Designing a nanobody against a Bowmanella DUF3261 protein

A binder at this site has to cover nonpolar side chains without stranding the polar ones among them. The surface, made of strands and loops, mixes leucines, a proline and a tryptophan with glutamines, serines and glutamates, which need partners if they lose their water. The target is a DUF3261 domain-containing protein from Bowmanella, possibly just one domain of it, and the binder is a nanobody. All structures and binding effects described here are computed predictions, not measurements.

Target sequence: MTRHVVLTDNTNYVLQPPPDNLIGEGRLEQLQVTSAEGSHSLLLQTEYDGHSLQMSGLAPSGVSLFDLSWHAQQGYQIQQNLPMPGFDIGKILAYYQLSAWPVSLVSKGLLGEARLEQAGAERVVKLADESLFRLTSEGNIRRFVHLRDKYQIEIRLLEQWQLHE

Starting nanobody: EVQLVESGGGTVQPGGSLRLSCEVSGTIEAIFGMGWDRQAPGKQRELVATILVGDKLKYADSVKGRFAISRDKDKNTVYLEMNNLKPEDTAVYYCDVIASDARTGLFERSWGQGTQVTVSS

Modelled complex:
């Protein structure tokens, strides 16, 4: 199923299928959301074997907050296991894709007038002359800044492995 | 803050065996990964073996069939059984842990001080 995500007023994103360059990868990443109201974190465990993408979100206590999967015929399926006030799993996945997946792929997901521009390690999503989101990548850290709502998401790679079992 | 205490290193001849252990303590809420890295002189640090969420085991190709990782969940201790050791296994072996801090709620990867393993005749 195609999954639409509202990023901000008049700007929607369609979640994209995993790109081929992720085949065989497993990752463990910290996702941290920071705003004027504080900071929250969760752990993302992701594996893509070329047929299915699996992602689990875990709280610092180790409790599973959500599980999601992608398959070519079913699309994305998301199971929220516990309440997540202040988090939107669809938005988390959209920002995860926009910050790191190939520009040619994620650009297809931006609907309407918004456009993705890239210069070096920085990506900017613009609507006309207004910058809506700024995305940067340096080393093991990716950042997404929501310029209108004044919050950021930081994704830090903690561990990576290859799938061969 | 996480404390990691490694033991079990030493010098052995080729074909010998060693058992490393690492006890993990500190302000930990939960553990998400426990394992071993190594660094030989003049080389990059590399992953040797790790136990991930769901007790998923991963090994470097160079040690498969010779090394075995295990843990004691009651003691927060991880072990590395190293058999049929070769000169190329000579390195400092570091315990590594991915855990959440009970005070901050942040996820961190920590390494111990390391223990020397030397394989020579």
């Amino acid at each position: 199923m195609t999954r639409h995500v509202v990023l901000t007023d008049n700007t929607n994103y369609v979640l994209q299928p995993p790109p081929d360059n992720l085949i065989g990868e497993g990752r463990l990443e910290q996702l941290q959301v920071t705003s004027a109201e504080g900071s929250h974190s969760l752990l993302l465990q992701t594996e893509y074997d070329g047929h299915s993408l699996q992602m689990s979100g875990l709280a610092p206590s180790g409790v599973s907050l959500f599980d999601l999967s992608w398959h070519a015929q079913q699309g994305y399926q998301i199971q929220q296991n516990l309440p997540m006030p202040g988090f939107d799993i669809g938005k988390i996945l959209a920002y995860y894709q926009l910050s790191a997946w190939p520009v040619s792929l994620v650009s297809k997901g931006l609907l309407g007038e918004a456009r993705l521009e890239q210069a070096g390690a920085e990506r900017v999503v613009k609507l006309a002359d207004e910058s809506l989101f700024r995305l940067t990548s340096e080393g093991n850290i990716r950042r997404f800044v929501h310029l209108r709502d004044k919050y950021q998401i930081e994704i830090r790679l903690l561990e990576q492995w290859q799938l061969h079992e | 803050e996480v404390q990691l205490v490694e033991s079990g290193g030493g010098t052995v001849q080729p074909g010998g065996s060693l058992r490393l252990s690492c006890e993990v303590s500190g302000t930990i809420e939960a553990i998400f990964g426990m394992g071993w890295d190594r660094q030989a002189p003049g080389k990059q640090r590399e992953l040797v073996a790790t136990i991930l969420v769901g007790d998923k085991l991963k090994y470097a190709d160079s040690v498969k069939g010779r090394f075995a990782i295990s843990r004691d969940k009651d003691k927060n201790t991880v072990y590395l059984e190293m058999n049929n050791l070769k000169p190329e296994d000579t390195a400092v072996y570091y315990c590594d842990v991915i855990a959440s801090d009970a005070r901050t709620g942040l996820f961190e990867r920590s390494w111990g001080q390391g223990t020397q393993v030397t394989v020579s005749s």

Residues are numbered sequentially along each chain, not by an antibody scheme. Each round alters the working design, the best one so far, and is compared with it.

In round 1, Lys56→Arg and Lys58→Arg together are expected to improve binding. Both lie in CDR2. Arg56 keeps the salt bridge to the target's Glu47, while Arg58 stays against the target's Trp161 and adds a hydrogen bond to the backbone of Gln162. Arginine's broad, flat tip may suit this mix of aromatic and polar partners, though neither change can be credited alone. Both enter the working design.

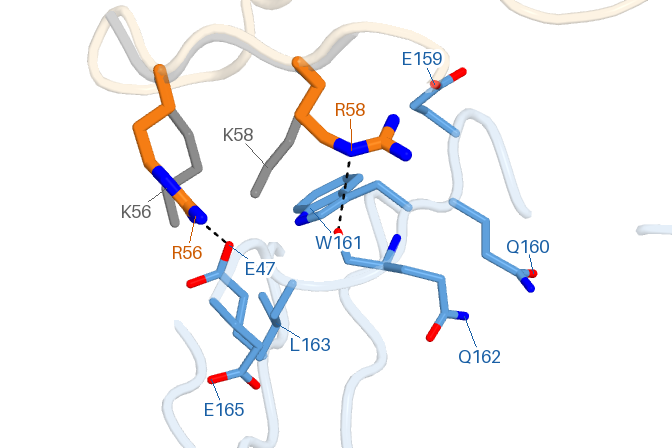
Lys56→Arg and Lys58→Arg near target Glu47, Trp161 and Gln162, with old side chains gray, new ones orange and target residues blue. Throughout, dashed lines are the polar contacts of just the one model drawn; the description keeps to bonds found in a majority of the models.

Round 2 makes Ile98→Thr and Phe107→Leu in CDR3, and affinity is estimated to be far lower. In the working design, Ile98 rests against the target's Leu28, Leu158 and Glu159. Phe107 spreads across target Gln30, Ser41, Leu42, Leu43, Ala59 and Pro60, and its backbone hydrogen-bonds to Gln30. The variant has no reliable pose. Both replacements are smaller, so lost nonpolar contact is a plausible cause.

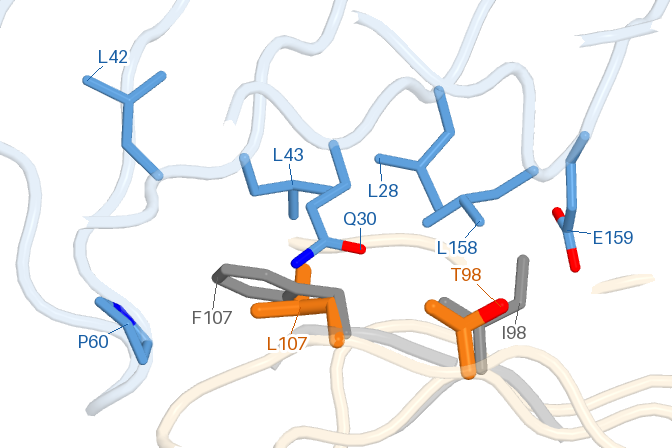
Ile98→Thr and Phe107→Leu with target Leu28, Gln30, Leu43, Pro60 and Leu158.

With Ile98→Pro and Arg109→Tyr in round 3, computed affinity declines sharply. Pro98 touches only the target's Leu28. Also in CDR3, Arg109 had a salt bridge to target Glu159 and a hydrogen bond to the Leu158 backbone. Tyrosine touches both residues and hydrogen-bonds to Glu159, but has no charge, and the binder's Asp37 now sits near that glutamate. Poorer packing, charge repulsion or proline's backbone constraints could each contribute.

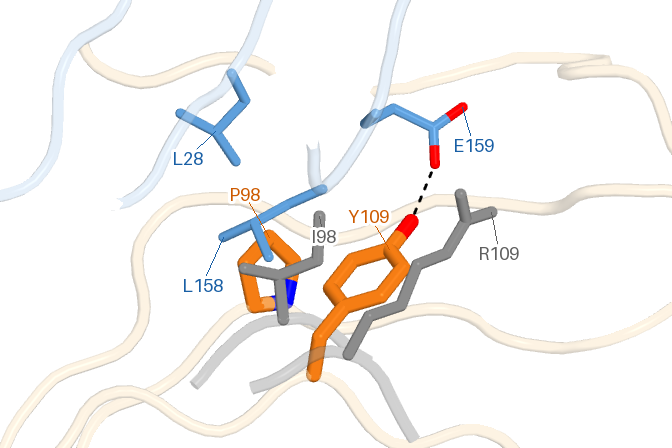
Ile98→Pro and Arg109→Tyr beside target Leu28, Leu158 and Glu159.

For Glu29→Leu in round 4, predicted engagement is about as good as the working design's. This CDR1 position lies against the target's Pro60 and Ser61 with either side chain, suggesting that the contact does not need a charge. Glu29 stays.

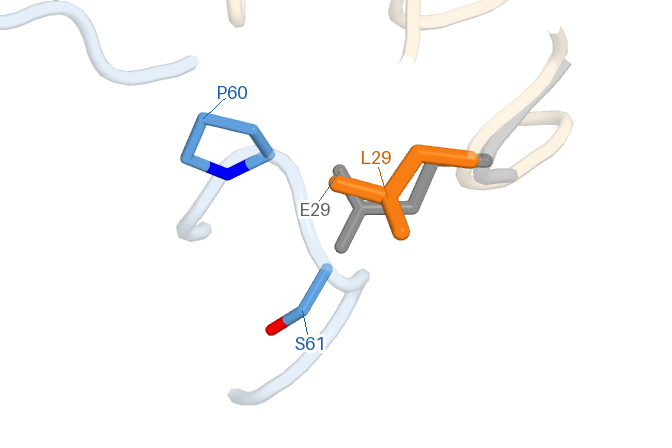
Glu29→Leu beside target Pro60 and Ser61.

In round 5, Ala30→Val and Ser100→Gly have a large adverse effect on modelled binding. In CDR1, valine turns alanine's light touch on the target's Pro60–Gly62 loop into firmer contact with Ser61, but the binder's Glu29 loses hold of that loop. In CDR3, Ser100 had nestled against target Pro60 and hydrogen-bonded to its backbone, whereas glycine only grazes it. The missing hydroxyl is a likely cost, though valine may share the blame.

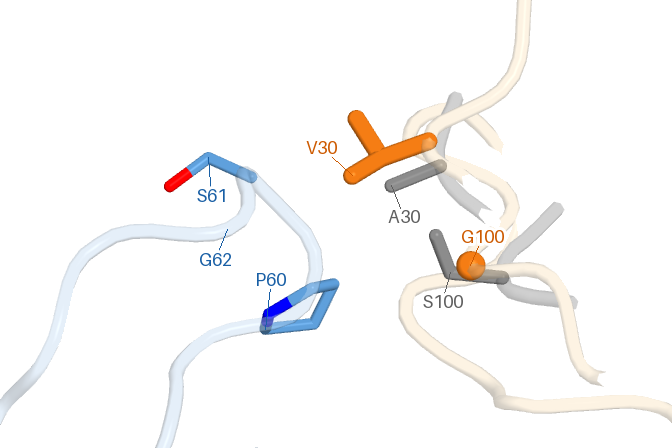
Ala30→Val and Ser100→Gly at target Pro60, Ser61 and Gly62.

Leu106→Ala, in round 6, is expected to leave binding about as it is. This CDR3 leucine only brushes the target's Gln30, Gln32 and Ser41, and alanine still brushes Gln30 and Ser41, so there was probably little to lose. A backbone hydrogen bond from the binder's Gly105 to Ser41 disappears without evident cost. The change is not kept.

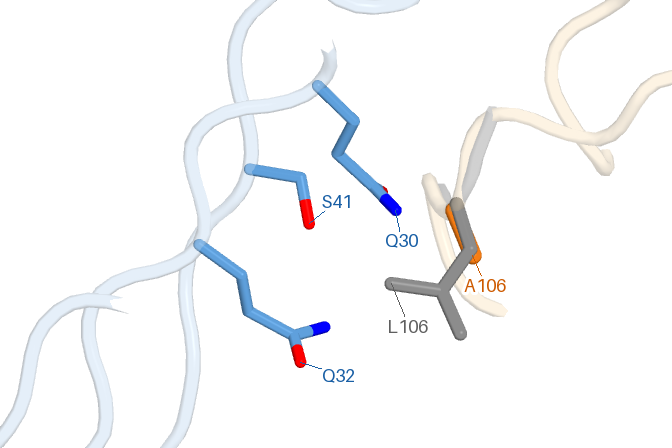
Leu106→Ala near target Gln30, Gln32 and Ser41.

Round 7 tries Val53→Thr in CDR2, and estimated affinity is close to that of the working design. Valine leans on the target's Gln45, and the similarly shaped threonine hydrogen-bonds to it. The new bond may only repay the cost of taking water from the polar groups. Val53 remains.

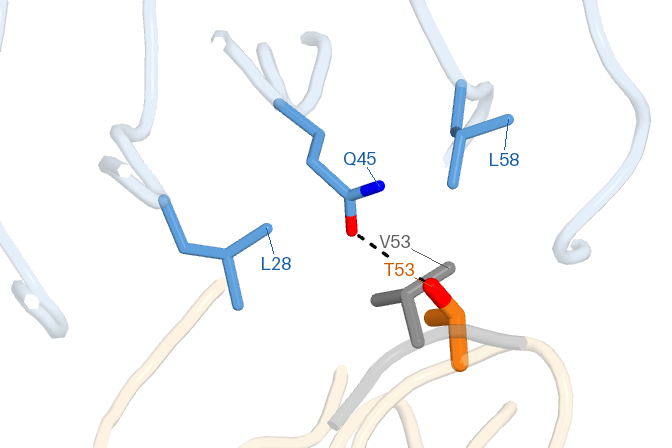
Val53→Thr with target Leu28, Gln45 and Leu58.

In round 8, Ser100→Asp alone makes computed affinity fall steeply. No dependable pose emerges to compare with serine's hydrogen bond to target Pro60. A proline backbone offers only a carbonyl acceptor, so a larger, negatively charged side chain that cannot donate to it is probably a poor match.

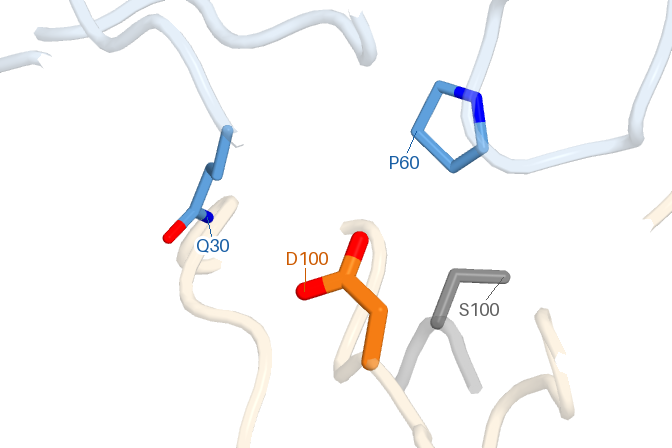
Ser100→Asp near target Gln30 and Pro60.

With Arg58→Ile and Phe107→Asn in round 9, the target is predicted to be engaged far worse. The changes remove the arginine beside target Trp161 and Gln162 and the ring over Leu42, Leu43 and Pro60. The complex cannot be modelled with confidence, and this pair does not reveal which loss matters more.

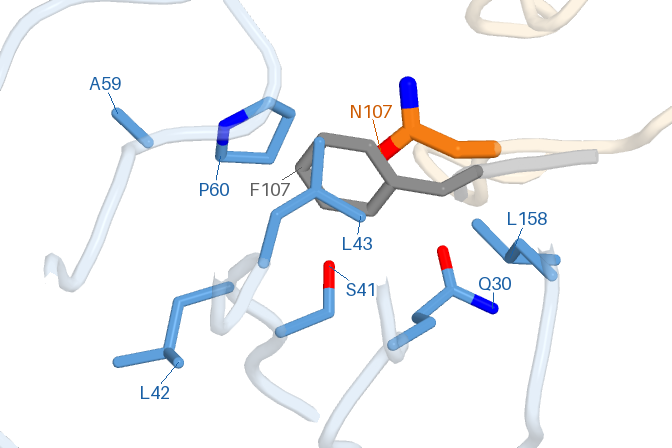
Phe107→Asn, one of the paired changes, among target Gln30, Leu42, Leu43 and Pro60.

Round 10 makes Phe107→Asn by itself, and expected binding is again much weaker. Once more there is no trustworthy pose. A small polar amide presumably cannot cover the target's leucines and proline as the ring does. This change is enough to account for the previous round, which therefore says little about Ile58.

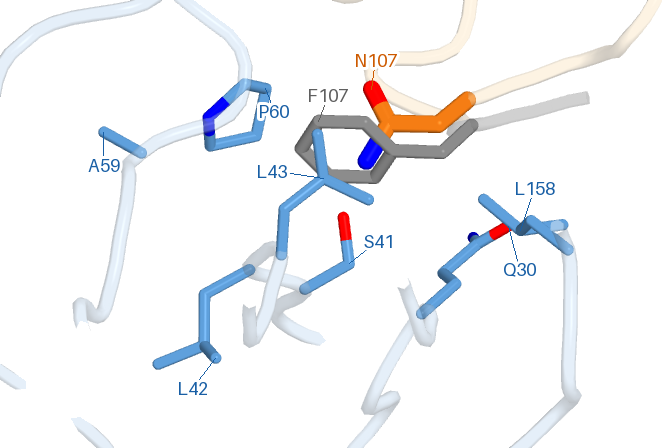
Phe107→Asn with target Ser41, Leu42, Leu43, Ala59 and Pro60.

The Glu29→Gln variant of round 11 has an estimated affinity near the working design's. Glutamine keeps the contacts with target Pro60 and Ser61. As with leucine, losing the charge seems unimportant, and the change is not adopted.

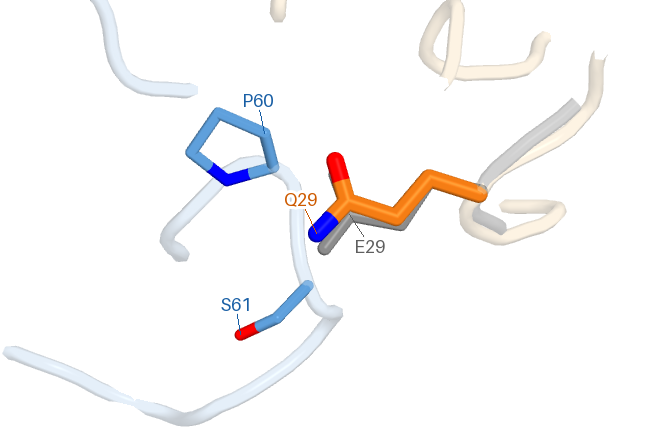
Glu29→Gln next to target Pro60 and Ser61.

In round 12, Ile98→Ser with Leu106→Ile brings a large decline in computed affinity. The variant's placement on the target is uncertain. Since position 106 tolerated alanine, suspicion falls on serine, which is small and polar for the space beside target Leu28 and Leu158. That remains an inference from a double change.

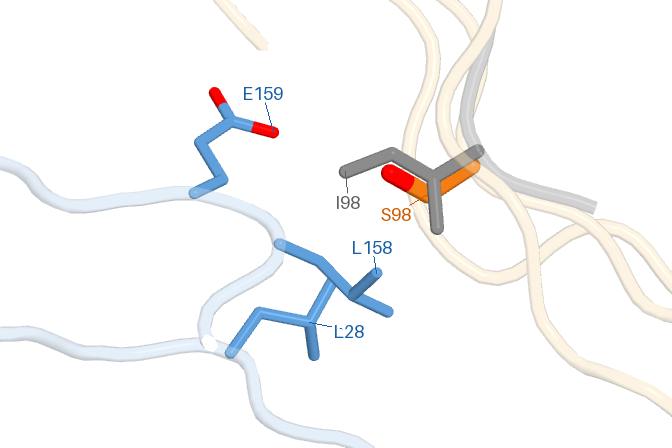
Ile98→Ser, one of the paired changes, near target Leu28, Leu158 and Glu159.

With Arg109→Lys in round 13, predicted engagement is better than the working design's. Lysine keeps the salt bridge to target Glu159 but gives up arginine's contacts with Leu158. Elsewhere, the binder's Leu47 meets target Trp161 and Arg56 hydrogen-bonds to Gln45. However, the hydrogen bonds from Arg58 to Gln162 and from Gly105 to Ser41 are lost, and the binder's Asp37 approaches Glu159. The nanobody may settle a little differently, but these mixed contacts do not clearly explain the gain. Lys109 joins the working design.

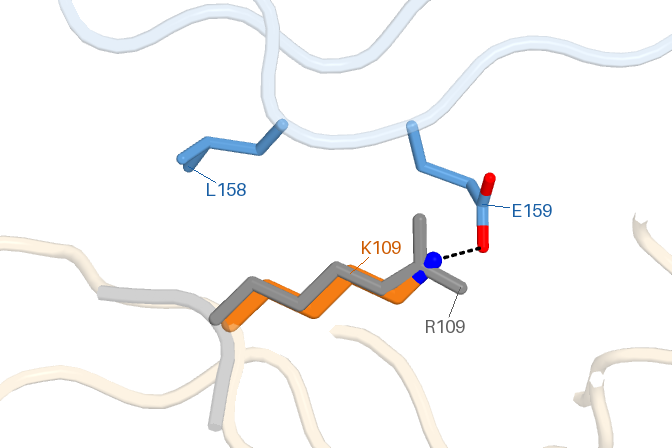
Arg109→Lys beside target Leu158 and Glu159.

Round 14 pairs Arg58→Phe with Leu106→Asn, which is expected to make little difference to binding. Phenylalanine keeps contact with target Trp161 but forfeits the salt bridge that Arg58 now makes with Glu47. Asn106 gains hydrogen bonds to target Gln32 and Ser41, where leucine hardly reached. The effects may cancel, or both may be small. Neither change is kept.

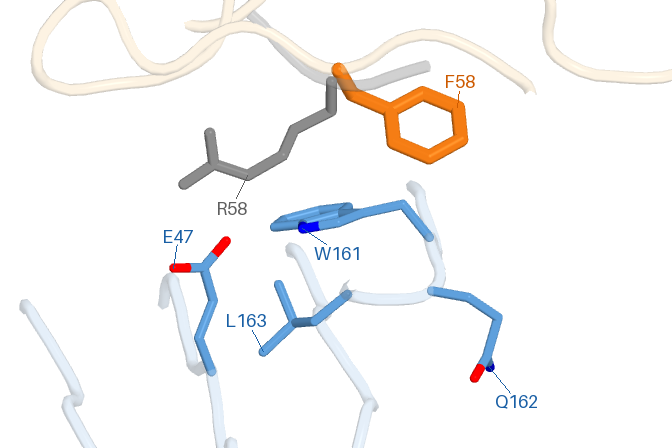
Arg58→Phe, one of the paired changes, near target Glu47, Trp161 and Leu163.

For Ser100→Asn in round 15, estimated affinity is far below the working design's. Asparagine still lies against target Pro60, but the hydrogen bond to its backbone is gone. Although an amide can donate, this one is probably too long or wrongly angled. Glycine, aspartate and asparagine together suggest a need for a small, precisely placed donor.

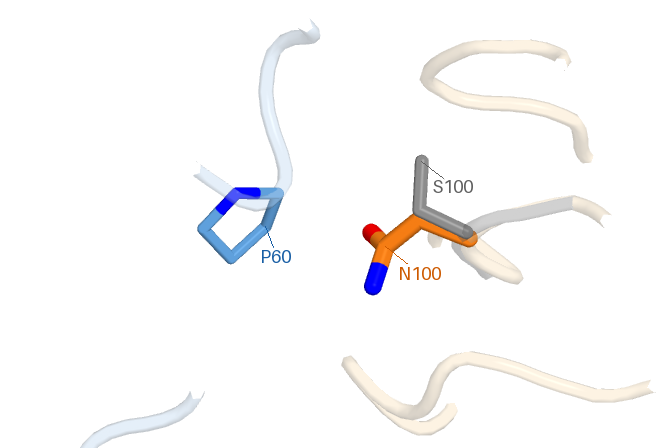
Ser100→Asn at target Pro60.

In round 16, Phe32→Ile with Leu106→Gln lowers computed affinity. The CDR1 ring reached the target's Leu43, Leu58, Pro60 and Gly62, of which isoleucine keeps only Leu43. Gln106 skims the same residues as leucine did. Reduced coverage at position 32 is the likelier cause, though it is not isolated.

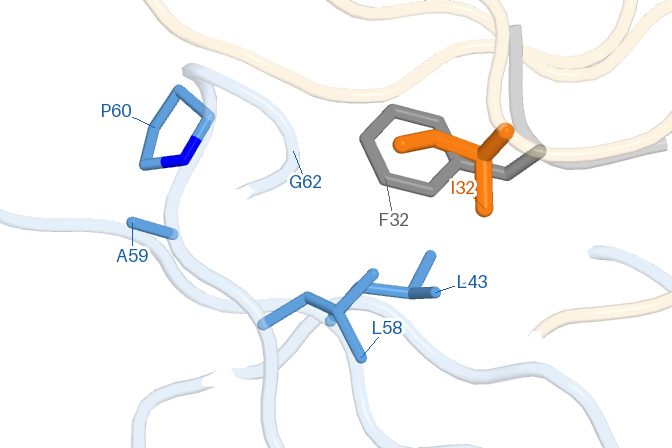
Phe32→Ile, one of the paired changes, with target Leu43, Leu58, Pro60 and Gly62.

With Glu29→Asn and Phe107→His in round 17, modelled engagement is much poorer. Asn29 trades its resting contact on target Pro60 and Ser61 for a hydrogen bond to the Pro60 backbone. His107 keeps the backbone bond to target Gln30 and adds another hydrogen bond there, but no longer covers Ser41 or Ala59. Given the earlier tolerance at position 29, the smaller, more polar ring is the probable cause, despite the added bonds.

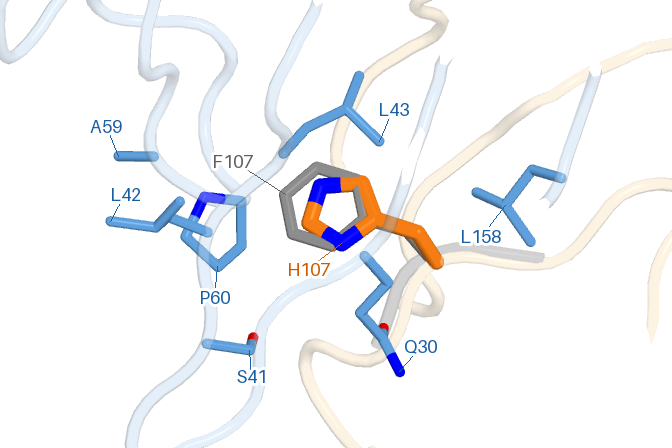
Phe107→His, one of the paired changes, among target Gln30, Ser41, Leu43, Ala59 and Pro60.

Gly33→Asn, in round 18, is expected to leave binding roughly unchanged. This CDR1 glycine had no steady contact, while asparagine reaches the target's Leu28. There appears to be room for a side chain, but an amide may gain little against a leucine. Gly33 stays.

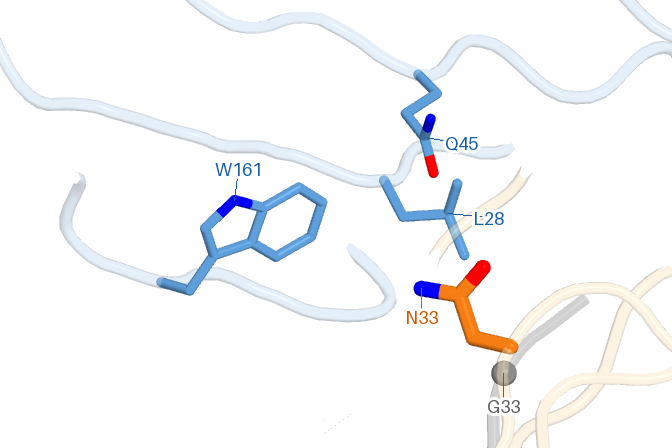
Gly33→Asn near target Leu28, Gln45 and Trp161.

The best design overall is that of round 13, carrying Lys56→Arg, Lys58→Arg and Arg109→Lys. It is predicted to bind far better than the starting nanobody, and its interface is modelled with confidence.

Final nanobody: EVQLVESGGGTVQPGGSLRLSCEVSGTIEAIFGMGWDRQAPGKQRELVATILVGDRLRYADSVKGRFAISRDKDKNTVYLEMNNLKPEDTAVYYCDVIASDARTGLFEKSWGQGTQVTVSS

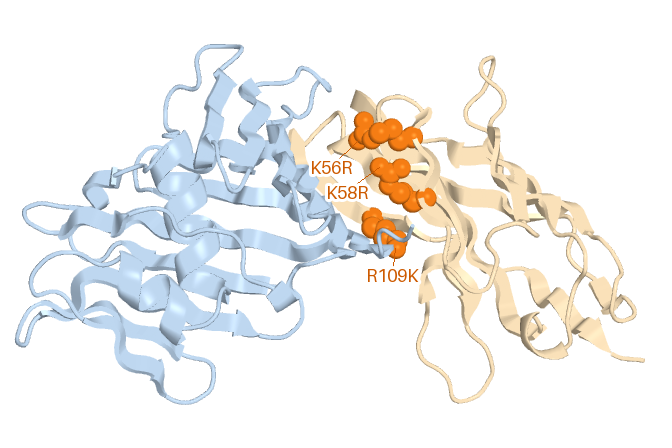
The whole final complex, with the target pale blue, the binder pale orange and side chains that differ from the start as orange spheres.

The predictions favor a binder that keeps Phe107, a large nonpolar ring, over the target's Leu42, Leu43 and Pro60, and Ser100, a small donor, at the Pro60 backbone. Single changes support both. With less certainty, since they were only changed in pairs, they favor the nonpolar bulk of Ile98 against target Leu28 and Leu158 and of Phe32 across Leu43, Leu58 and Pro60.

Around that core, they favor arginines at binder positions 56 and 58, near target Gln45, Glu47 and Trp161, and lysine at 109 facing Glu159. The binder's Asp37 and Asp96 also lie near that glutamate, so removing the positive charge looks risky. Positions 29, 33, 53 and 106 accept some changes without predicted gain. The main things to avoid are shrinking the nonpolar side chains of the core or making them polar, replacing Ser100, and assuming that an extra hydrogen bond will make up for lost packing.